Student: The target is a DUF4347 domain-containing protein from bacteria.

Target sequence: MIIVCTTDQNIVQYAQSQGSGAAQWGNVNVLAAANNLAGTIAQLQPNEPLCLCAHGNNSEIGDDNAQGWGWTYSQIATILAANVPAGFSTVLIYACATNVANFSAALAVELENNQALNGLWCYGWNTPLDIGTAYPAPANLANQVALQGSQVNFS

Starting binder: NEEDRIRLSKFTLDQLERLYAIAEENAEQNLEEYERRLERGSIDEEEFEQYYERFVQRIYDEMEIMEELIEEKRRQQ

Folding the sequences together gives this model.
Amino acid sequence: MIIVCTTDQNIVQYAQSQGSGAAQWGNVNVLAAANNLAGTIAQLQPNEPLCLCAHGNNSEIGDDNAQGWGWTYSQIATILAANVPAGFSTVLIYACATNVANFSAALAVELENNQALNGLWCYGWNTPLDIGTAYPAPANLANQVALQGSQVNFS
Amino acid sequence: NEEDRIRLSKFTLDQLERLYAIAEENAEQNLEEYERRLERGSIDEEEFEQYYERFVQRIYDEMEIMEELIEEKRRQQ
């Protein structure tokens, strides 16, 4: 599942084009409103990988402005812990930011005390991410096939 | 705020030290980006203040709570 967590039409259109690997994630869910994120995450199938696609900075994902949508890694942790099915194991942060691997690392620490999420992997880039970057296949995240993802785990 | 302190108090010393190091790097990188935008003229001073408050100062406020908790947990070792 890809969830488009931004109002930016360039990101929405790139995700919806299903080009450059997006189709391997399954359905693309464009949020109509920020408060729909929890309910959209709750639609995950068991063991289905999740990609959160947005703008970002190192503290939030969402829109690229001070009045737009935004979620901190602690807010994402709360939403994931409350809504994902048993056996959820994979989240990719696809956000256009300087270093989204730090967001993913903080997200993993926020989730470490949740026994239901044991074995979760949080992925993000450790370099600036361009909107046109190919979506890595879910099966290839652990191997860093594109050398653009970073791997974060908690147990 | 008090909710953040309650949440952060549940982490171990090691977890807080890891979160603090990430938060410090993130605040610095965010500040540098918004300073570049201001210097280039892509945002004005009012917009810079809004970005700073939301994406930099909020991190510093959380880091202050983490510093207090880290010191408390170190004293208990």

Every structure and binding effect here comes from a model, with nothing measured in an assay.

In the first round, is the binder improved by L19→I, I22→Y and F55→N?

Tutor: It appears not; predicted binding worsens sharply. In the starting baseline, L19 and I22 on binder helix 2 rest against the target helix bearing A106, while F55 on helix 3 covers target N57, E60 and A66. The variant has no reliable pose. Tyrosine may crowd that helix, and asparagine gives up a broad nonpolar face, but the effects can't be separated.

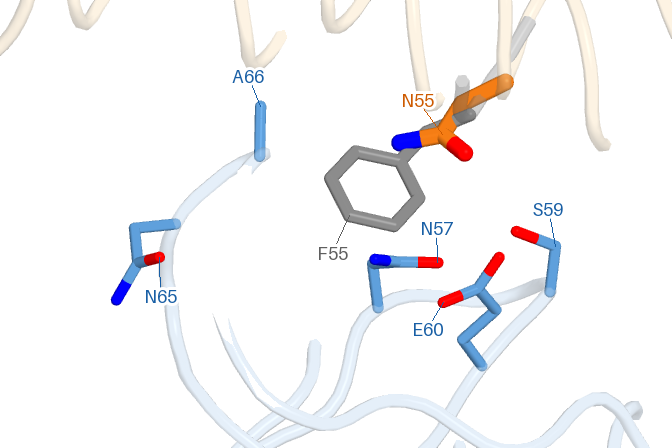
F55→N near target N57, E60 and A66, overlaid on the earlier pose, with the old side chain gray, the new one orange and target residues blue. In every panel, a dashed line is a polar contact in that particular model; the description keeps to bonds found in a majority of the models.

Student: Would I regret ordering N26→H, N30→M and R54→I, binding-wise?

Tutor: Probably; computed binding gets much worse, and the model can't place the binder with confidence. Binder N26 and N30 hydrogen-bond to the backbone of target N58. Binder R54 forms a salt bridge with target E60 and bonds to the backbone of A66 and G68. Methionine and isoleucine are poor substitutes for such polar work, which may explain the loss.

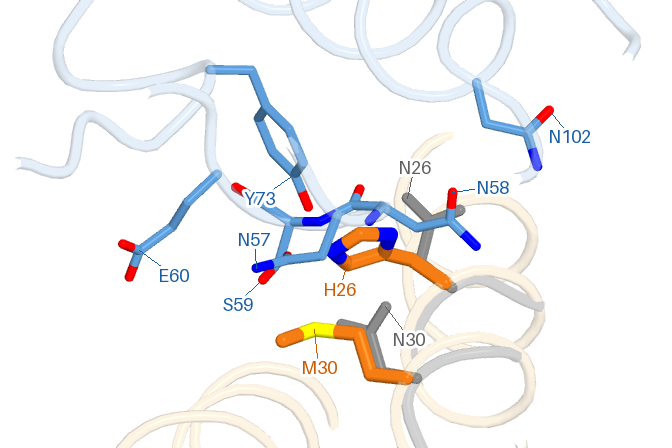
N26→H and N30→M overlaid on the earlier pose, near target N58, S59 and N102.

Student: If the baseline acquires I22→E and R54→Q, which way does binding move?

Tutor: Far downward, the model suggests, with no dependable pose. Glutamate puts a charge where I22 lies against target N102, A105 and A106, and alanines can't compensate a buried charge. Glutamine at 54 is shorter than arginine and can't form its salt bridge. Either could be responsible.

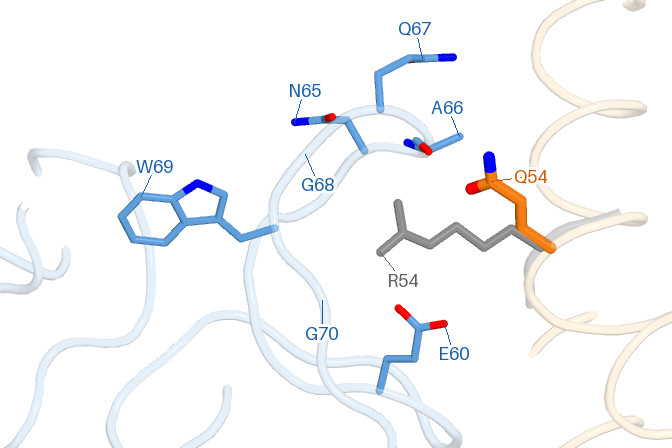
R54→Q overlaid on the earlier pose, beside target E60, A66 and G68.

Student: Do N26→S and R54→N improve the binder?

Tutor: It appears not; predicted binding falls steeply, and the binder sits differently. Its S26 bonds to target N126 instead of N58 and N102, while its N54 finds no steady partner. I infer that the shorter side chains no longer hold the original arrangement.

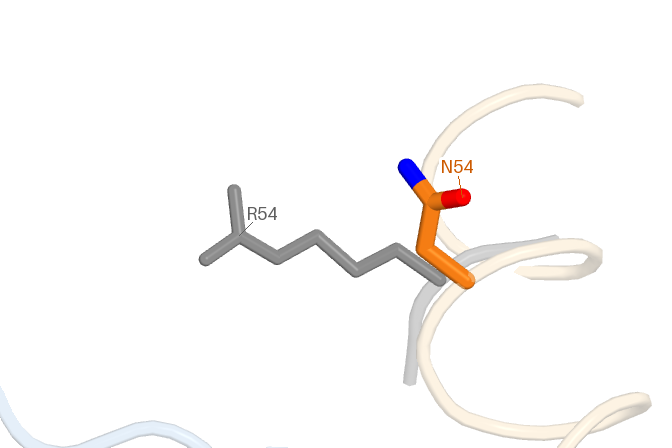
R54→N with the old binder laid onto the new pose, where no target residue is close enough to draw.

Student: Are R7→N, R18→W and N26→V edits I'd regret ordering?

Tutor: Probably; modelled binding is far worse, and no convincing pose emerges. Binder R7, on helix 1, pairs with target E110, and binder R18 with target E112. Neutral replacements forfeit those salt bridges, while valine can't make the side-chain hydrogen bonds of N26. Any of these losses might matter.

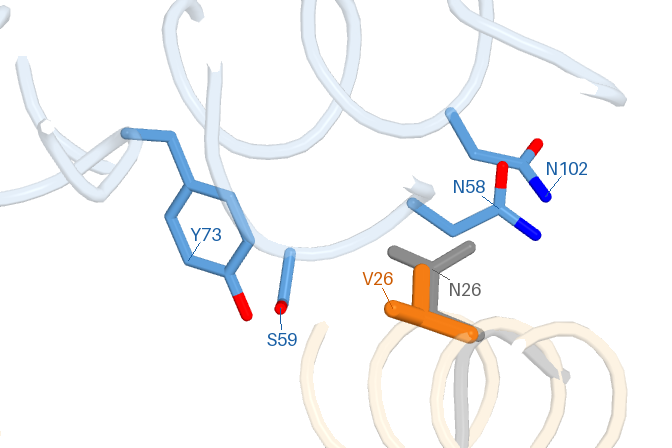
N26→V overlaid on the earlier pose, near target N58 and N102.

Student: Suppose the baseline takes L19→H, Q29→N and R54→N. Where does binding go?

Tutor: Well down, most likely, and the predicted placement is uncertain. Histidine brings a polar ring to the nonpolar target residues A106 and V109. Asparagine at 29 may fall short of target N58, which Q29 bonds to. The charge at binder position 54 is also gone again.

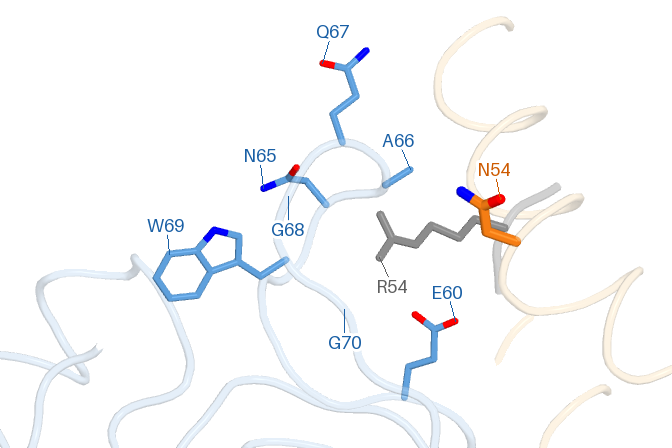
R54→N with target E60, A66 and G68.

Student: Is the binder improved by Q15→F, L19→P and R54→H?

Tutor: It appears not; computed binding drops heavily, leaving no trustworthy pose. Phenylalanine can't reproduce Q15's hydrogen bonds to target E112 and N113. Proline probably disrupts binder helix 2, and histidine lacks arginine's reach and dependable charge for target E60.

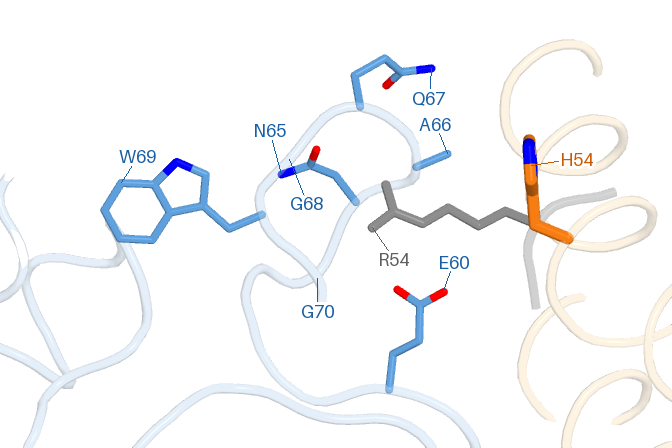
R54→H overlaid on the earlier pose, near target E60, A66 and G68.

Student: Would I regret ordering L19→Q, Q29→A and Y34→F?

Tutor: Probably; predicted binding is much poorer, and the model settles on no pose. Glutamine makes the contact with target A106 and V109 polar, alanine drops the bond to target N58, and phenylalanine lacks the hydroxyl for target N57. Every replacement of L19 has fared badly, even isoleucine, so both shape and greasiness may count, though none came alone.

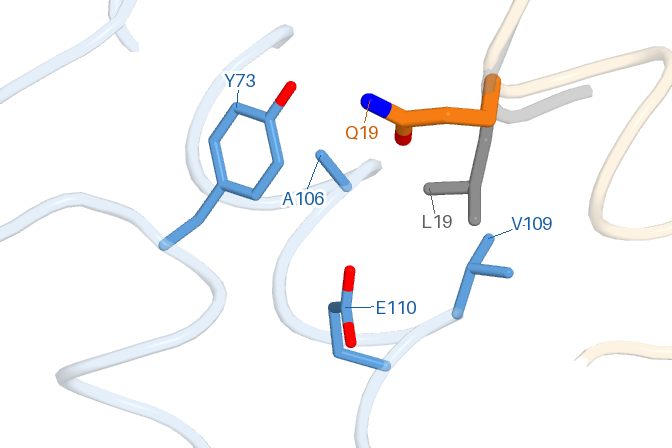
L19→Q overlaid on the earlier pose, facing target A106 and V109.

Student: If the baseline acquires E25→D, N26→G and Q29→L, which direction does binding move?

Tutor: Strongly upward, the model predicts, and this becomes the baseline. All three lie on binder helix 2. D25 keeps the hydrogen bond to target N102, G26 only grazes target N58 and N102, and L29 packs against N58 where glutamine bonded to it. Binder N30 also gains packing and a further hydrogen bond with N58.

So N26's bonds are dispensable in this combination. Glycine usually costs helix stability, but here it may leave room for its neighbours to settle around N58. No edit can take the credit alone.

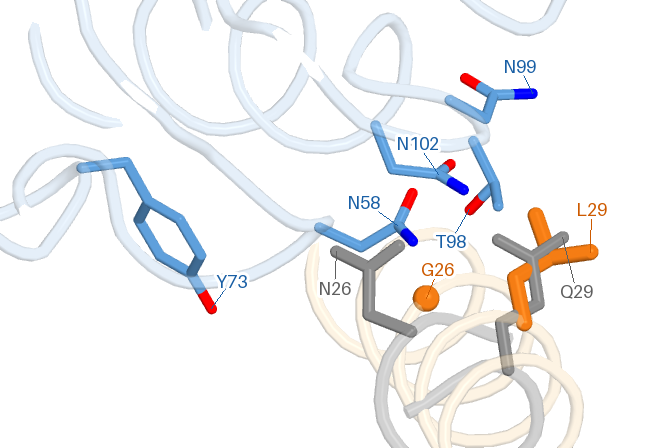
Q29→L and N26→G around target N58, N99 and N102.

Student: Is this binder improved by F11→K and Y51→F?

Tutor: It appears so; predicted binding improves, and both edits join the baseline. In the binder's loop, F11 merely lay against target E110. K11 keeps that packing and adds a salt bridge, plus hydrogen bonds to E110's backbone and to target N113. Lysine plausibly suits this acidic spot better.

On helix 3, F51 gives up tyrosine's bond to the backbone of target D64 but packs against D64 and N65. Binder R7, R18 and L19 gain packing, while Q15 loses its bond to target N113. Either edit may drive the gain.

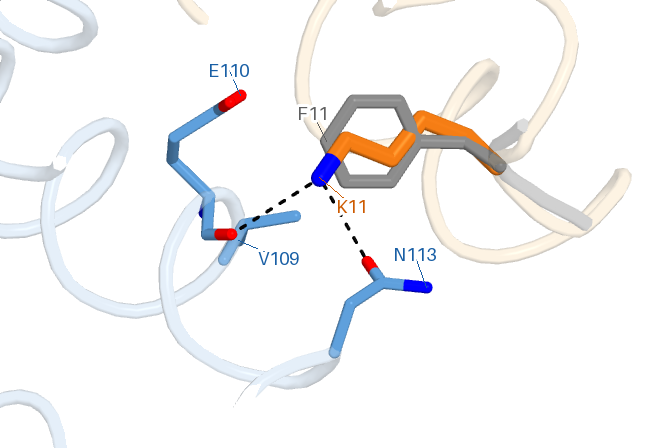
F11→K beside target V109, E110 and N113.

Student: Would I regret ordering L29→R, E33→D and R58→K?

Tutor: Probably; modelled binding gets worse. R29 packs against target N58 and N99 as leucine does, and D33 makes firmer contact with target T98. But K58 loses arginine's salt bridge and hardly reaches target E60, so charge alone may not suffice. Some packing by binder K11, F55 and E62 also disappears.

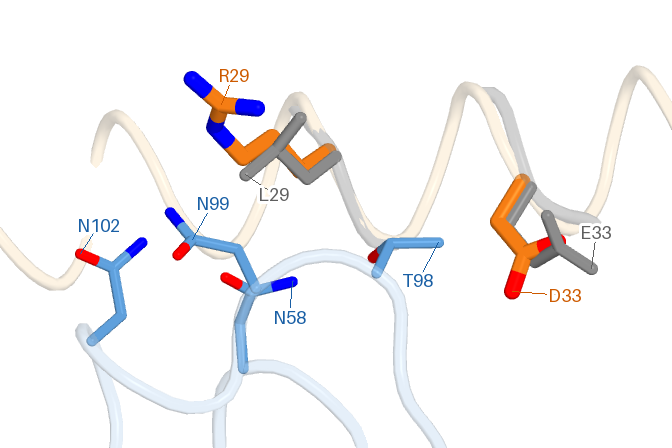
L29→R and E33→D near target N58, T98 and N99.

Student: Suppose the baseline gets I22→L, N30→S and R36→H. Which way does binding go?

Tutor: Sharply downward, most likely. In the prediction, L22 retains isoleucine's contacts with target N102, A105 and A106, and H36 loses only a glancing touch on target T98. S30, however, gives up asparagine's hydrogen bonds to target N58 and just brushes N57. That makes it my main suspect, though binder K11, F55 and E62 lose packing too.

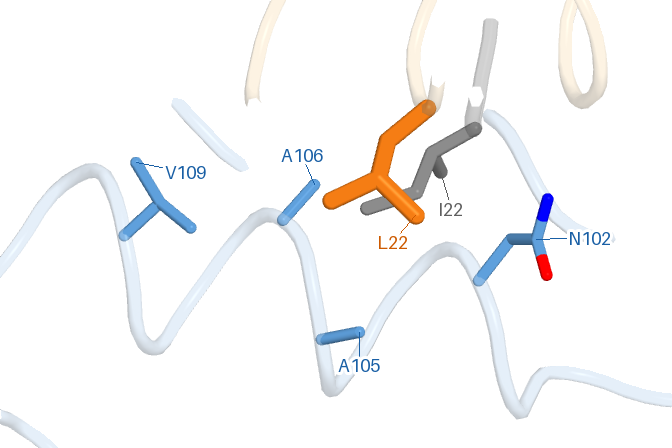
I22→L against target N102, A105 and A106.

Student: Do I22→A, Q50→S and E62→Q improve the binder?

Tutor: It appears not; computed binding is far weaker, with no credible pose. Alanine probably leaves a gap against target A105 and A106, and serine may not span Q50's distance to target Q67. Binder E62 bonds to and packs against target Y73; glutamine could do likewise, so its part is unclear.

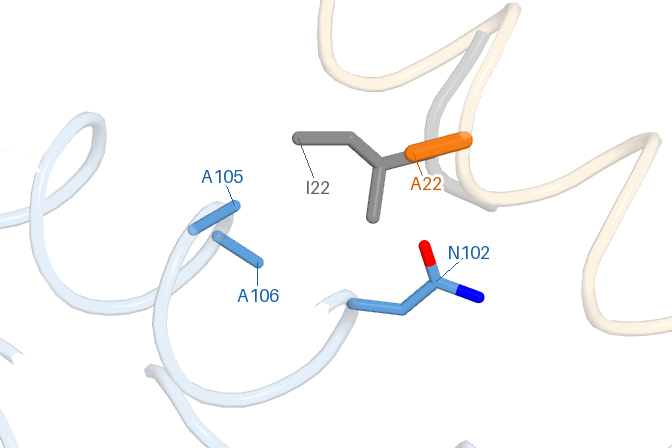
I22→A overlaid on the earlier pose, opposite target N102, A105 and A106.

Student: Are Q15→K and N30→Y edits I'd regret ordering?

Tutor: Probably; predicted binding suffers badly, and the placement becomes unreliable. Q15 touches target V109 and bonds to E112, a role lysine might conceivably fill. Tyrosine seems harder to accommodate, since its large ring replaces a compact amide fitted against target N57 and N58.

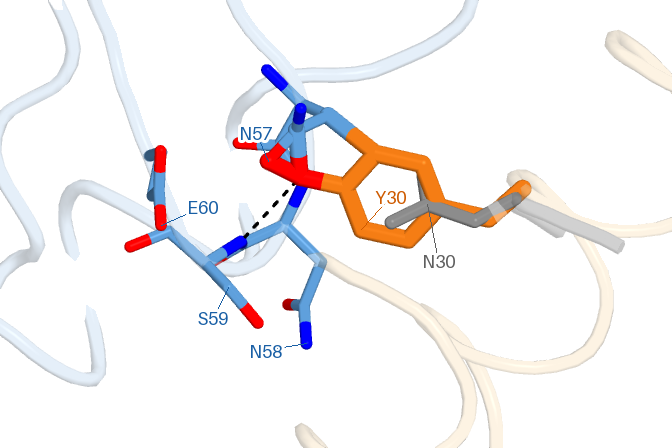
N30→Y beside target N57, N58 and S59.

Student: If the baseline acquires K11→Y and R18→Y, where does binding move?

Tutor: A long way down, the model suggests. Y11 packs against target V109, E110 and N113 and bonds to E110, while Y18 still touches V109. Yet the salt bridges to target E110 and E112 from these positions vanish, along with some packing by binder L19, F55 and E62. Aromatic contact seems a poor trade for positive charge here.

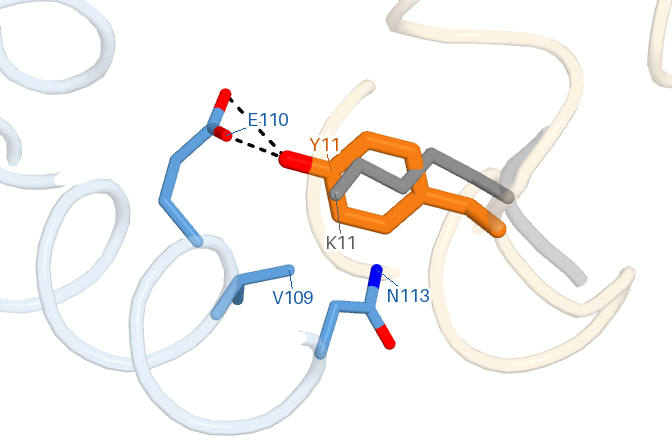
K11→Y near target V109, E110 and N113.

Student: Is the binder improved by K11→Y with F51→K?

Tutor: It appears not; modelled binding worsens greatly. K51 gains a salt bridge to target D64 but loses phenylalanine's packing on D64 and N65. Y11 bonds to target E110 without pairing charges, and binder R7 loses its hold on target S74 and E110. The new salt bridge, and a new bond from binder R54 to target W69's backbone, apparently can't compensate.

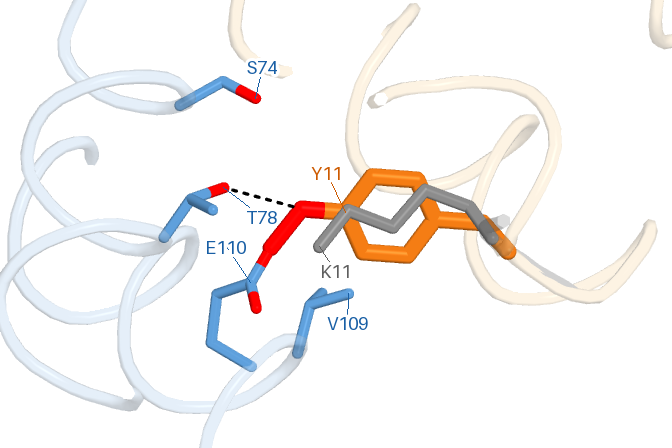
K11→Y near target S74, V109 and E110, with the old binder laid onto the new pose.

Student: Would I regret ordering R18→M and N30→H?

Tutor: Probably; predicted binding gets much worse. M18 still packs against target V109 but can't pair with E112. H30 touches target N57 but loses the hydrogen bonds to N58. Binder F51 and R54 gain contacts while F55 and E62 lose some. I infer that keeping the packing at 18 and 30 doesn't replace their polar interactions.

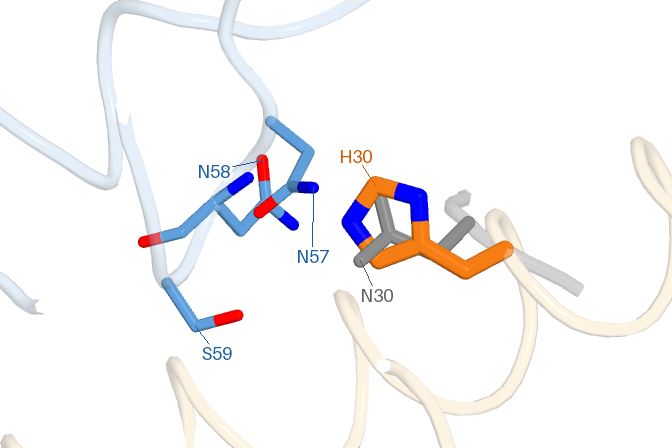
N30→H near target N57, N58 and S59.

Student: Which design comes out best overall?

Tutor: The baseline carrying F11→K, E25→D, N26→G, Q29→L and Y51→F. It is predicted to bind far better than the start, with a confidently modelled interface.

Its sequence: NEEDRIRLSKKTLDQLERLYAIAEDGAELNLEEYERRLERGSIDEEEFEQFYERFVQRIYDEMEIMEELIEEKRRQQ

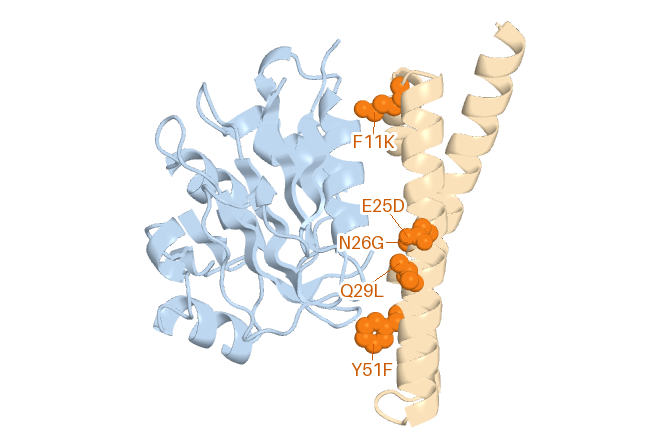
The whole final complex, with the target pale blue, the binder pale orange and the side chains that differ from the start as orange spheres.

Student: What does this target want from a binder?

Tutor: The predictions favor positive side chains facing its acidic residues: binder R7 and K11 at target E110, R18 at E112, R37 at D64, and R54 and R58 at E60. Target A105, A106 and V109 seem to want medium aliphatic partners, supplied by binder L19 and I22.

Around target N58, the favored combination is tiny G26, nonpolar L29 and the amide of N30, with D25 bonding to target N102. Binder F51 and F55 lay rings against the target loop from N57 to A66, while Q15, Y34, Q50 and E62 add hydrogen bonds.

The predictions discourage shortening or neutralizing the arginines, putting polar groups or proline at 19, placing charge or a very different size at 22, and replacing N30. Since the edits always come in groups, these are inferences about individual positions, and real binding remains unknown.